Interviewer: A lone tryptophan sits in a loop at the binding site of this target, an unannotated protein from a freshwater metagenome.

The target sequence, possibly a single domain, is: MLLASDGQHEITSSEAESPNAPLGELGKYIYEPDNSLIRSRLMSDFAEPFGLQTISPDIAYLSSDEKISSPWVRGFEVIDNLVFDRKQLKAYVKKNNIGILEIKKRGSDISPEELRRELSPKGEGAATLVVTRVGDAHRVLVTQPIS

The starting minibinder is: HASFEDERRRRALRAAARNIAIHLRIAAFARGGEGPPPSYEDENFTGVMVSENTVIVIAKRSGDRFRVRFPPQ

Modelled complex:
């Protein structure tokens, strides 16, 4: 009886000049990378097979039109993309009856605790606001966690 | 003659091996170097960190063996 020999293969992970994913457009989903992924400097290698892009230079959030699942990211569906304006945000929260409100930030110097207090969330609706930059623009992404 | 299906399958195995190795490397970072090296097991693959910068992934059905190396820090 003849046994076939196993194939042997070698892969070298590329050393990207930047550990960041390529810059692209905001898609249907935004992903918050785990701190271990960021610290590993494998963001580019991680993002490639999933087609993930960063939405602003030097900001770790990843985005795509595809739902992905990984222990190294927490995913959110983008419901709305608003200009950062405190008055307009307060009106939005009231109009949509948002009472269960989480505020996240990256690339912004706002205080989430101060902003939550100002928005005075009341009602039965739930949302996660992601205060960040899309390109150079200061935006508030209205999101919900991917289940 | 290699078929298009064989090429697609081989590319898929290589991509999976790379993804498993990336996962194990990130998991090693999460542990901070303490405890046993992380390993991976599912119905199609086995993955083992053999050094700080090298993972071996074996495709169970074909026996293909992938040595995935990362640059030193």
């Amino acid at each position: 009886m003849l046994l076939a020999s196993d194939g042997q293969h070698e892969i070298t992970s590329s050393e990207a000049e930047s550990p960041n994913a390529p810059l692209g457009e905001l898609g249907k989903y935004i992903y918050e990378p785990d701190n271990s992924l960021i610290r590993s400097r494998l963001m580019s290698d991680f993002a490639e097979p999933f087609g993930l892009q960063t939405i602003s230079p030097d900001i770790a959030y990843l985005s795509s039109d595809e739902k992905i699942s990984s222990p190294w990211v927490r995913g959110f569906e983008v419901i709305d993309n608003l200009v950062f304006d405190r008055k307009q945000l307060k009106a939005y929260v009231k109009k949509n009856n948002i009472g269960i409100l989480e505020i996240k930030k990256r690339g912004s110097d706002i205080s989430p605790e101060e902003l939550r207090r100002e928005l005075s969330p009341k009602g039965e609706g739930a949302a996660t606001l992601v205060v960040t930059r899309v390109g150079d623009a200061h935006r508030v992404l209205v999101t919900q966690p991917i289940s | 003659h290699a078929s298009f299906e064989d090429e697609r399958r081989r590319r898929a195995l290589r991509a999976a091996a790379r993804n498993i190795a990336i996962h194990l490397r990130i998991a090693a970072f999460a542990r901070g170097g303490e405890g046993p090296p992380p390993s991976y097991e599912d119905e199609n693959f086995t993955g083992v960190m053999v050094s700080e910068n090298t993972v071996i992934v074996i495709a169970k059905r074909s026996g293909d063996r992938f040595r995935v190396r990362f640059p030193p820090q």

How do they meet?

Designer: The binder's first helix rests H23, I26 and A27 against that tryptophan, target W72, and also covers a helical surface including target L42, F46 and P49. The binder's fourth strand pairs with the target backbone from G7 to S13. These structures and all the binding effects, however plausible, are computed rather than measured.

Interviewer: Does F29->W leave the binder's affinity intact?

Designer: No, predicted affinity drops. F29, in the binder's helix, lies against target R39 and S40, and with tryptophan there is no reliable placement for the binder. The larger ring may not fit that surface. F29 stays.

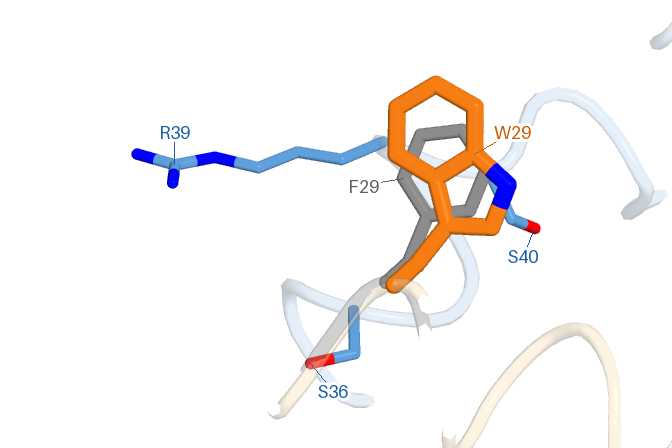
Binder F29->W beside target S36, R39 and S40, with the old side chain gray, the new one orange and target residues blue. The close-ups each come from a single predicted structure, whose polar contacts are dashed; a bond that most other predictions lack is treated as absent in the text.

Interviewer: Is R67->L a gain-of-affinity mutation?

Designer: No, it reduces predicted affinity, so R67 remains. This strand residue makes backbone hydrogen bonds with target H9 and I11, while the leucine variant's binding mode is uncertain. Leucine could make the same backbone bonds, so those contacts don't explain the loss.

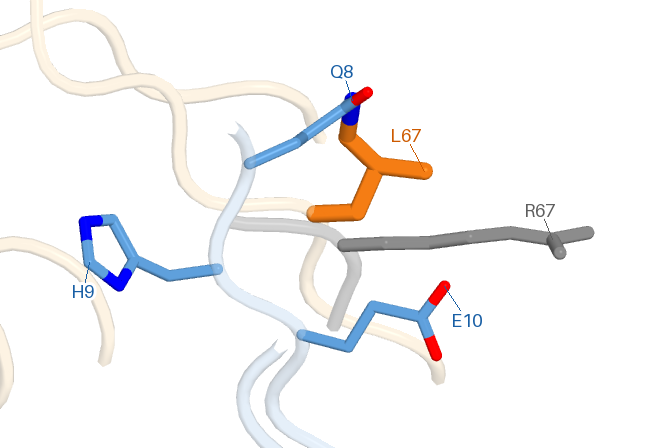
Binder R67->L beside target Q8, H9 and E10.

Interviewer: Does the R69->T variant enhance binding?

Designer: No, modelled binding is about the same. Threonine keeps the strand's backbone bonds to target I11 and S13 but gives up the salt bridge to E10. Either that bridge adds little, or threonine's preference for strands offsets its loss. The starting sequence remains the best design so far.

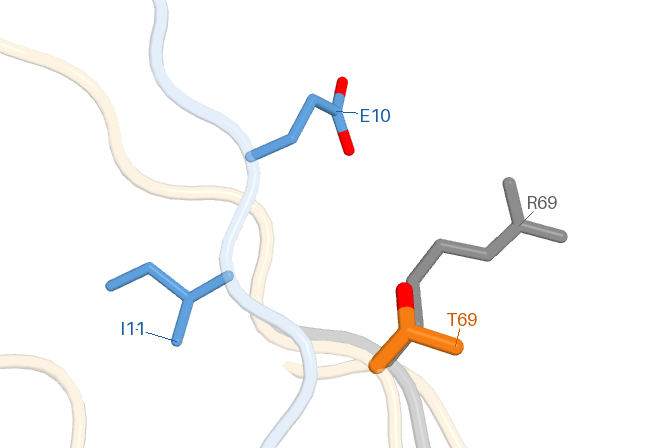
Binder R69->T beside target E10 and I11.

Interviewer: Does N19->I leave affinity intact?

Designer: Predicted affinity actually increases. On the binder's helix, asparagine touches target P49, whereas isoleucine reaches both P49 and F50. A hydrocarbon side chain probably suits those nonpolar rings better than an amide does. Binder R18 loses its salt bridge to target D45, but I19 is carried forward.

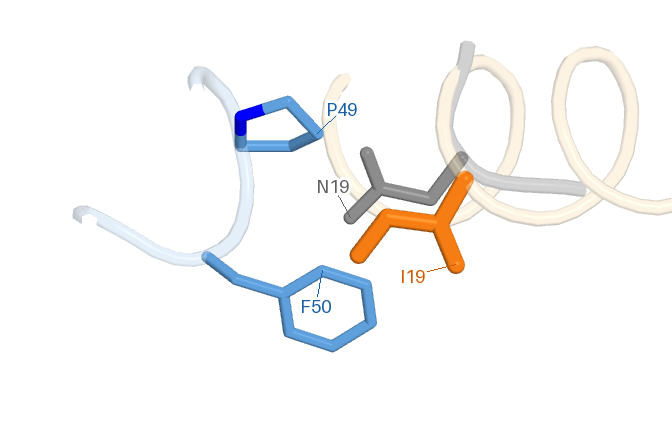
Binder N19->I beside target P49 and F50.

Interviewer: Is I22->V a gain-of-affinity mutation?

Designer: Yes, computed affinity improves, and V22 is kept. Both side chains sit against target D45 and F46, and binder R67 gains a salt bridge to target E10. Being one carbon smaller, valine may let the helix settle more comfortably, though the unchanged local contacts don't establish that.

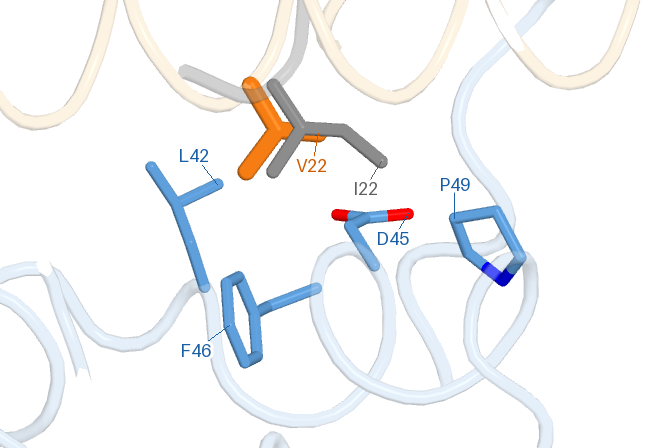
Binder I22->V beside target L42, D45, F46 and P49.

Interviewer: Does the variant with E5->A and R18->Q enhance binding?

Designer: No, it reduces predicted binding, and the pair is set aside. Both are helix positions, and position 5 has no steady target contact either way. Glutamine at 18 still touches target I11 and adds P49, but loses arginine's salt bridge to E48. That lost charge pairing could matter here, although the two mutations aren't separated.

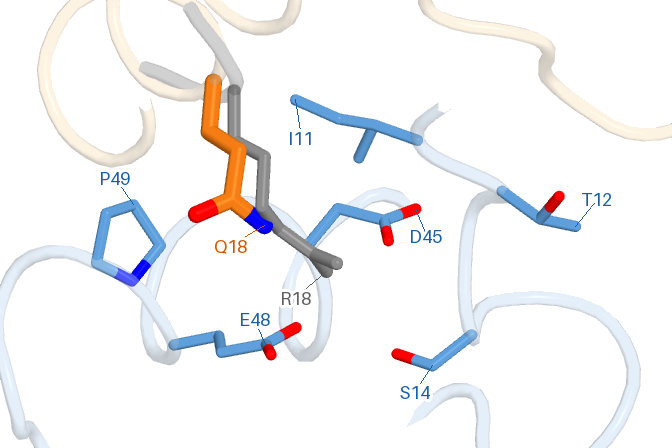
Binder R18->Q beside target I11, D45, E48 and P49.

Interviewer: Is affinity intact after F70->V?

Designer: It is actually predicted to rise, so V70 joins the best design so far. In the loop after the binder's fourth strand, phenylalanine touches target S13 and L42, and valine only S13. Binder R18 leaves target I11 and E48 for S13 and the T12 backbone. Binder V68 also gains target S13, while binder F66 loses target I11. The smaller side chain may let its neighbours fit better around S13.

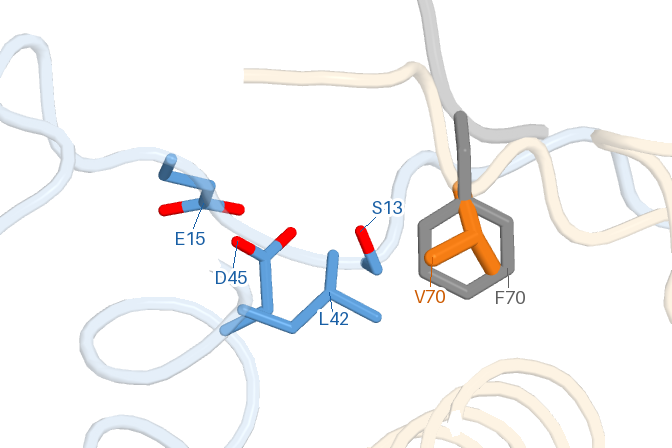
Binder F70->V beside target S13, E15, L42 and D45.

Interviewer: Does R65->T bring a gain in affinity?

Designer: No, predicted affinity falls sharply. Threonine preserves the strand's backbone bonds to target G7 and H9 but lacks arginine's contact with Q8. The binder shifts, taking its I19 off target P49 and F50 and its V22 off target D45. The long side chain may help hold the binder's orientation, and R65 stays.

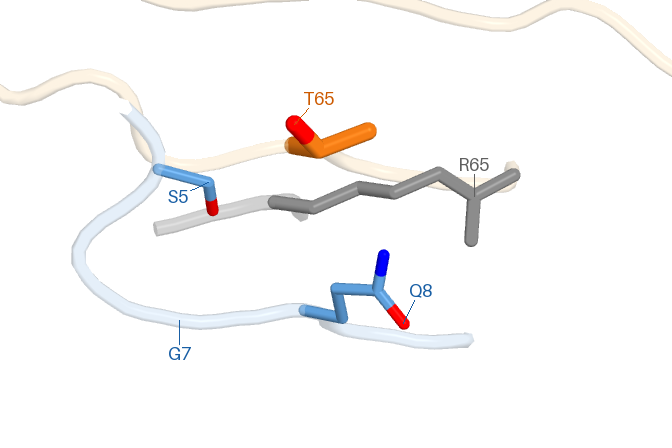
Binder R65->T beside target S5, G7 and Q8.

Interviewer: Does combining F29->E with V70->F enhance binding?

Designer: No, it greatly reduces modelled binding, and neither is kept. Beforehand, binder F29 lies on target R39 and S40, and binder V70 on target S13. Afterwards, no dependable complex emerges. Since earlier designs dock with F70, the glutamate is the likelier cause. Even beside an arginine, a negative charge may be a poor replacement for a broad ring.

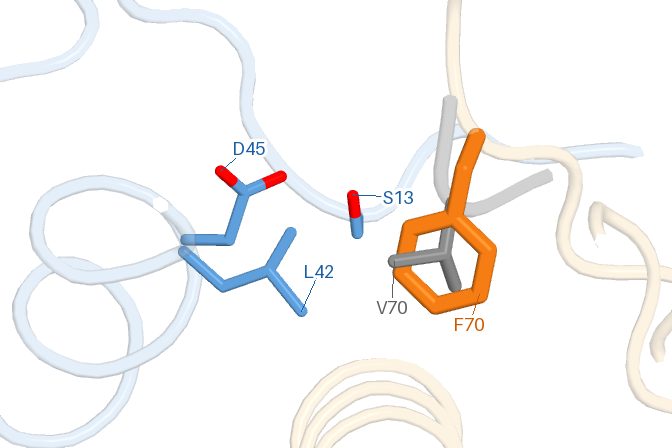
Binder V70->F beside target S13, L42 and D45, with the variant laid onto the earlier design's pose.

Interviewer: Do I19->D and K60->L leave affinity intact?

Designer: No, predicted affinity drops steeply, and both are discarded. The binder can no longer be placed with confidence. Its I19 normally covers target P49 and F50, where a charged aspartate would plausibly be costly to bury. Binder K60 is a loop residue with no steady target contact, but its replacement could also contribute.

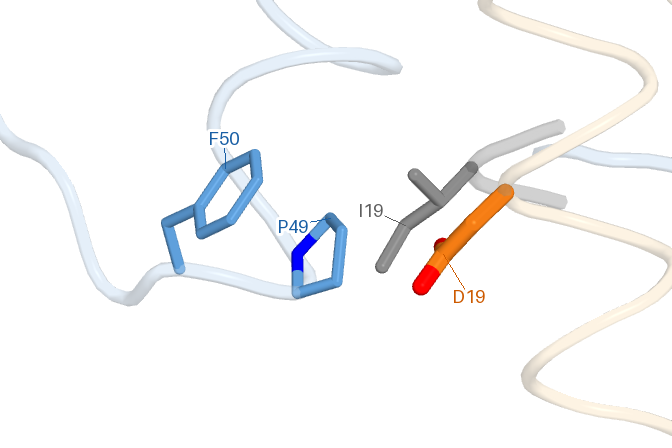
Binder I19->D beside target P49 and F50.

Interviewer: Is A27->I a gain-of-affinity mutation?

Designer: No, computed affinity is far lower. Alanine on the binder's helix sits directly against target W72, and isoleucine yields no convincing bound arrangement. There is probably room for a methyl group against that ring but not for a branched side chain. A27 stays.

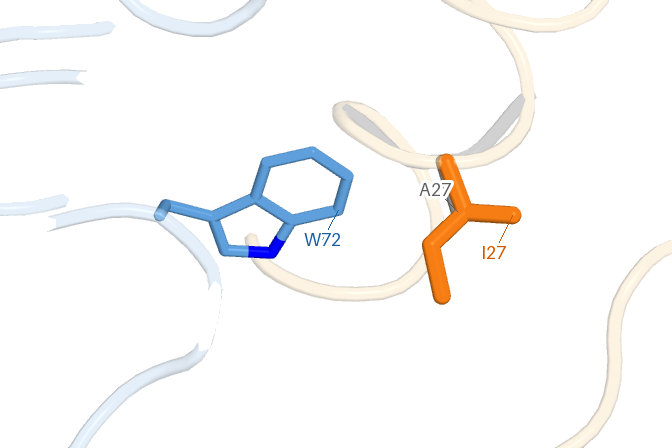
Binder A27->I beside target W72, with the variant laid onto the earlier design's pose.

Interviewer: Does the variant with R18->Q and I56->V enhance binding?

Designer: Yes, it enhances predicted binding, and both are carried forward. Arginine at 18 touches target S13, bonds to the T12 backbone and pairs with E15. Glutamine instead lies against I11 and P49 and hydrogen-bonds to the S13 backbone. Position 56, in the binder's third strand, has no steady target contact with either residue.

Interviewer: Why does that differ from the earlier variant containing R18->Q?

Designer: Both the partner mutation and the background differ. With V70 present, arginine has already lost its bridge to target E48, so replacing it may cost less. Still, no variant isolates either mutation, so the credit belongs to the pair.

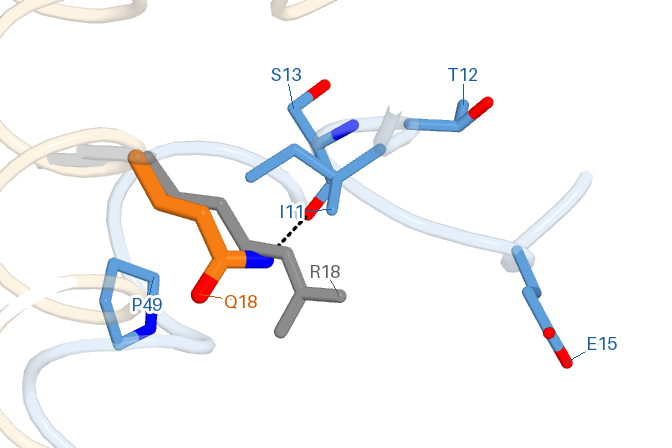
Binder R18->Q beside target I11, T12, S13, E15 and P49.

Interviewer: Does R10->Q leave affinity intact?

Designer: No, expected affinity drops a long way, so R10 is retained. This helix arginine has no lasting target contact, and glutamine only grazes target H9. Yet the binder moves, and its Q18 and I19 both leave target P49. The contacts at position 10 don't explain that movement.

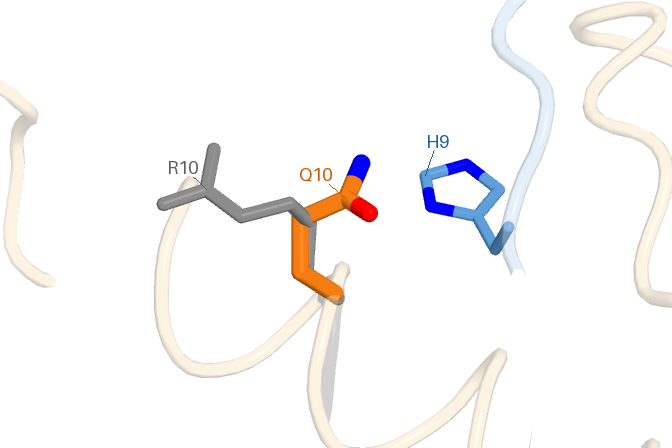
Binder R10->Q near target H9, with the old binder laid onto the new pose.

Interviewer: Is there a gain in affinity from F66->Y?

Designer: No, the prediction is a large loss. On the binder's strand, phenylalanine touches target H9, and tyrosine adds I11. However, the binder repositions, losing Q18's bond to target S13 and the contacts of Q18 and I19 with target P49. The extra hydroxyl may be hard to accommodate in the original arrangement. F66 stays.

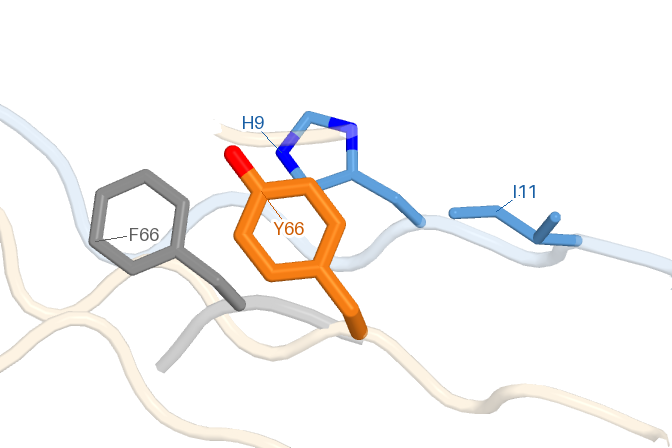
Binder F66->Y beside target H9 and I11.

Interviewer: Does the A30->T variant enhance binding?

Designer: No, modelled binding is much weaker, and A30 remains. Alanine just brushes target S36, while threonine holds no steady contact. Nearby, binder I26 loses target S36 and binder A27 loses target W72. Threonine branches close to the backbone and favors helices less, so it may disturb this part of the binder's helix.

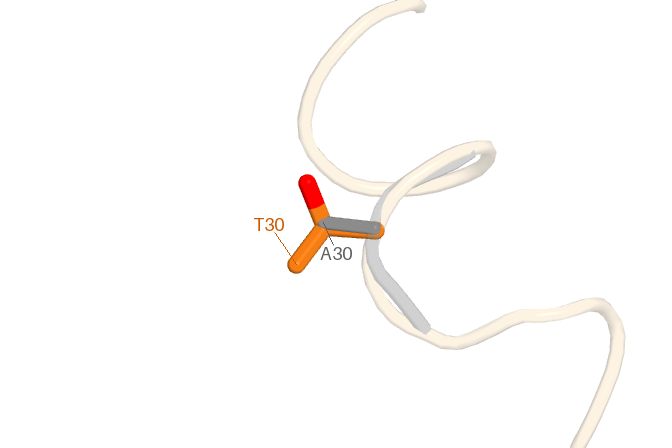
Binder A30->T, with the old binder laid onto the new pose and no target residue close enough to draw.

Interviewer: Does affinity stay intact with I26->D and R65->T?

Designer: No, it falls heavily in the prediction, and neither is adopted. Binder I26 nestles among target S36, L37, L42 and W72, while binder R65 pairs with target G7 and H9. In the variant, the binder shifts and both positions lose their hold. Aspartate probably suits that largely nonpolar patch poorly, but R65->T is already very damaging alone, so the aspartate's share is unclear.

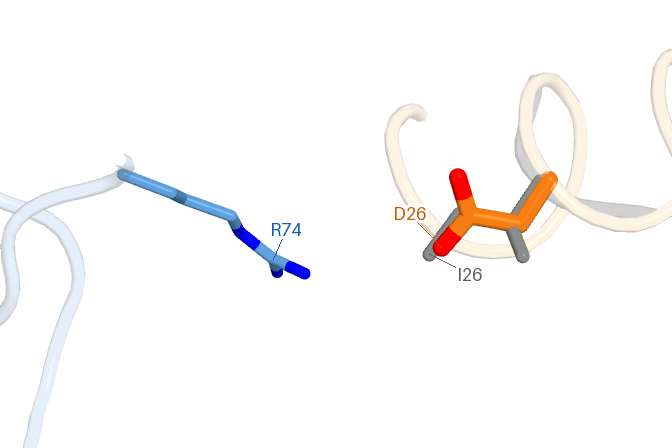
Binder I26->D near target R74, with the old binder laid onto the new pose.

Interviewer: Is S62->A a gain-of-affinity mutation?

Designer: No, it strongly reduces predicted affinity, so S62 stays. Neither residue at this loop position steadily touches the target, yet binder H23 loses its hydrogen bond to target W72, and binder Q18 loses target S13 and P49. Serine might support the loop leading into the fourth strand, but its target contacts offer no explanation.

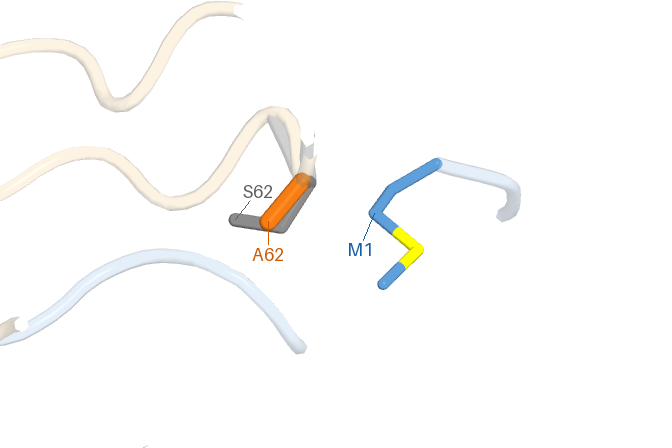
Binder S62->A near target M1, with the old binder laid onto the new pose.

Interviewer: Which design is best overall?

Designer: The one carrying R18->Q, N19->I, I22->V, I56->V and F70->V. It is predicted to bind far better than the start, with a confidently modelled interface. Its tail also takes part, with P71 against target T12 and Q73 hydrogen-bonded to target D45 and the A16 backbone.

Its sequence is: HASFEDERRRRALRAAAQIIAVHLRIAAFARGGEGPPPSYEDENFTGVMVSENTVVVIAKRSGDRFRVRVPPQ

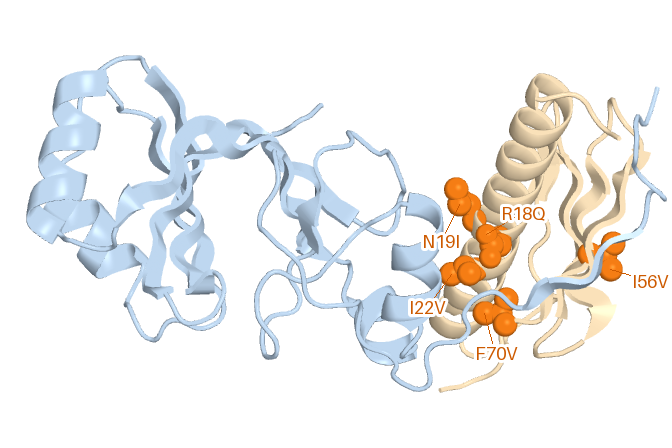
The whole final complex, with the target pale blue, the binder pale orange and side chains that differ from the start as orange spheres.

Interviewer: What does this target want from a binder?

Designer: The predictions favor a paired strand beside a closely fitted helix. Binder positions 65, 67 and 69 supply backbone bonds to target G7, H9, I11 and S13. Side chains still matter there: arginine is preferred over threonine at 65 and over leucine at 67, while 69 accepts threonine. Phenylalanine suits 66, and valine suits 70.

On the helix, they favor nonpolar side chains of particular sizes: isoleucine at 19 for target P49 and F50, valine at 22 for F46, isoleucine at 26 for L37, L42 and W72, and phenylalanine at 29 for R39 and S40. Binder Q18 and H23 add hydrogen bonds to target S13 and W72, and positions 27 and 30 do best as alanine.

The predictions argue against extra bulk at 27, 29, 30 and 66 and, less certainly because those mutations come in pairs, against negative charge at 19, 26 and 29. They also favor keeping binder R10 and S62, even though neither steadily touches the target.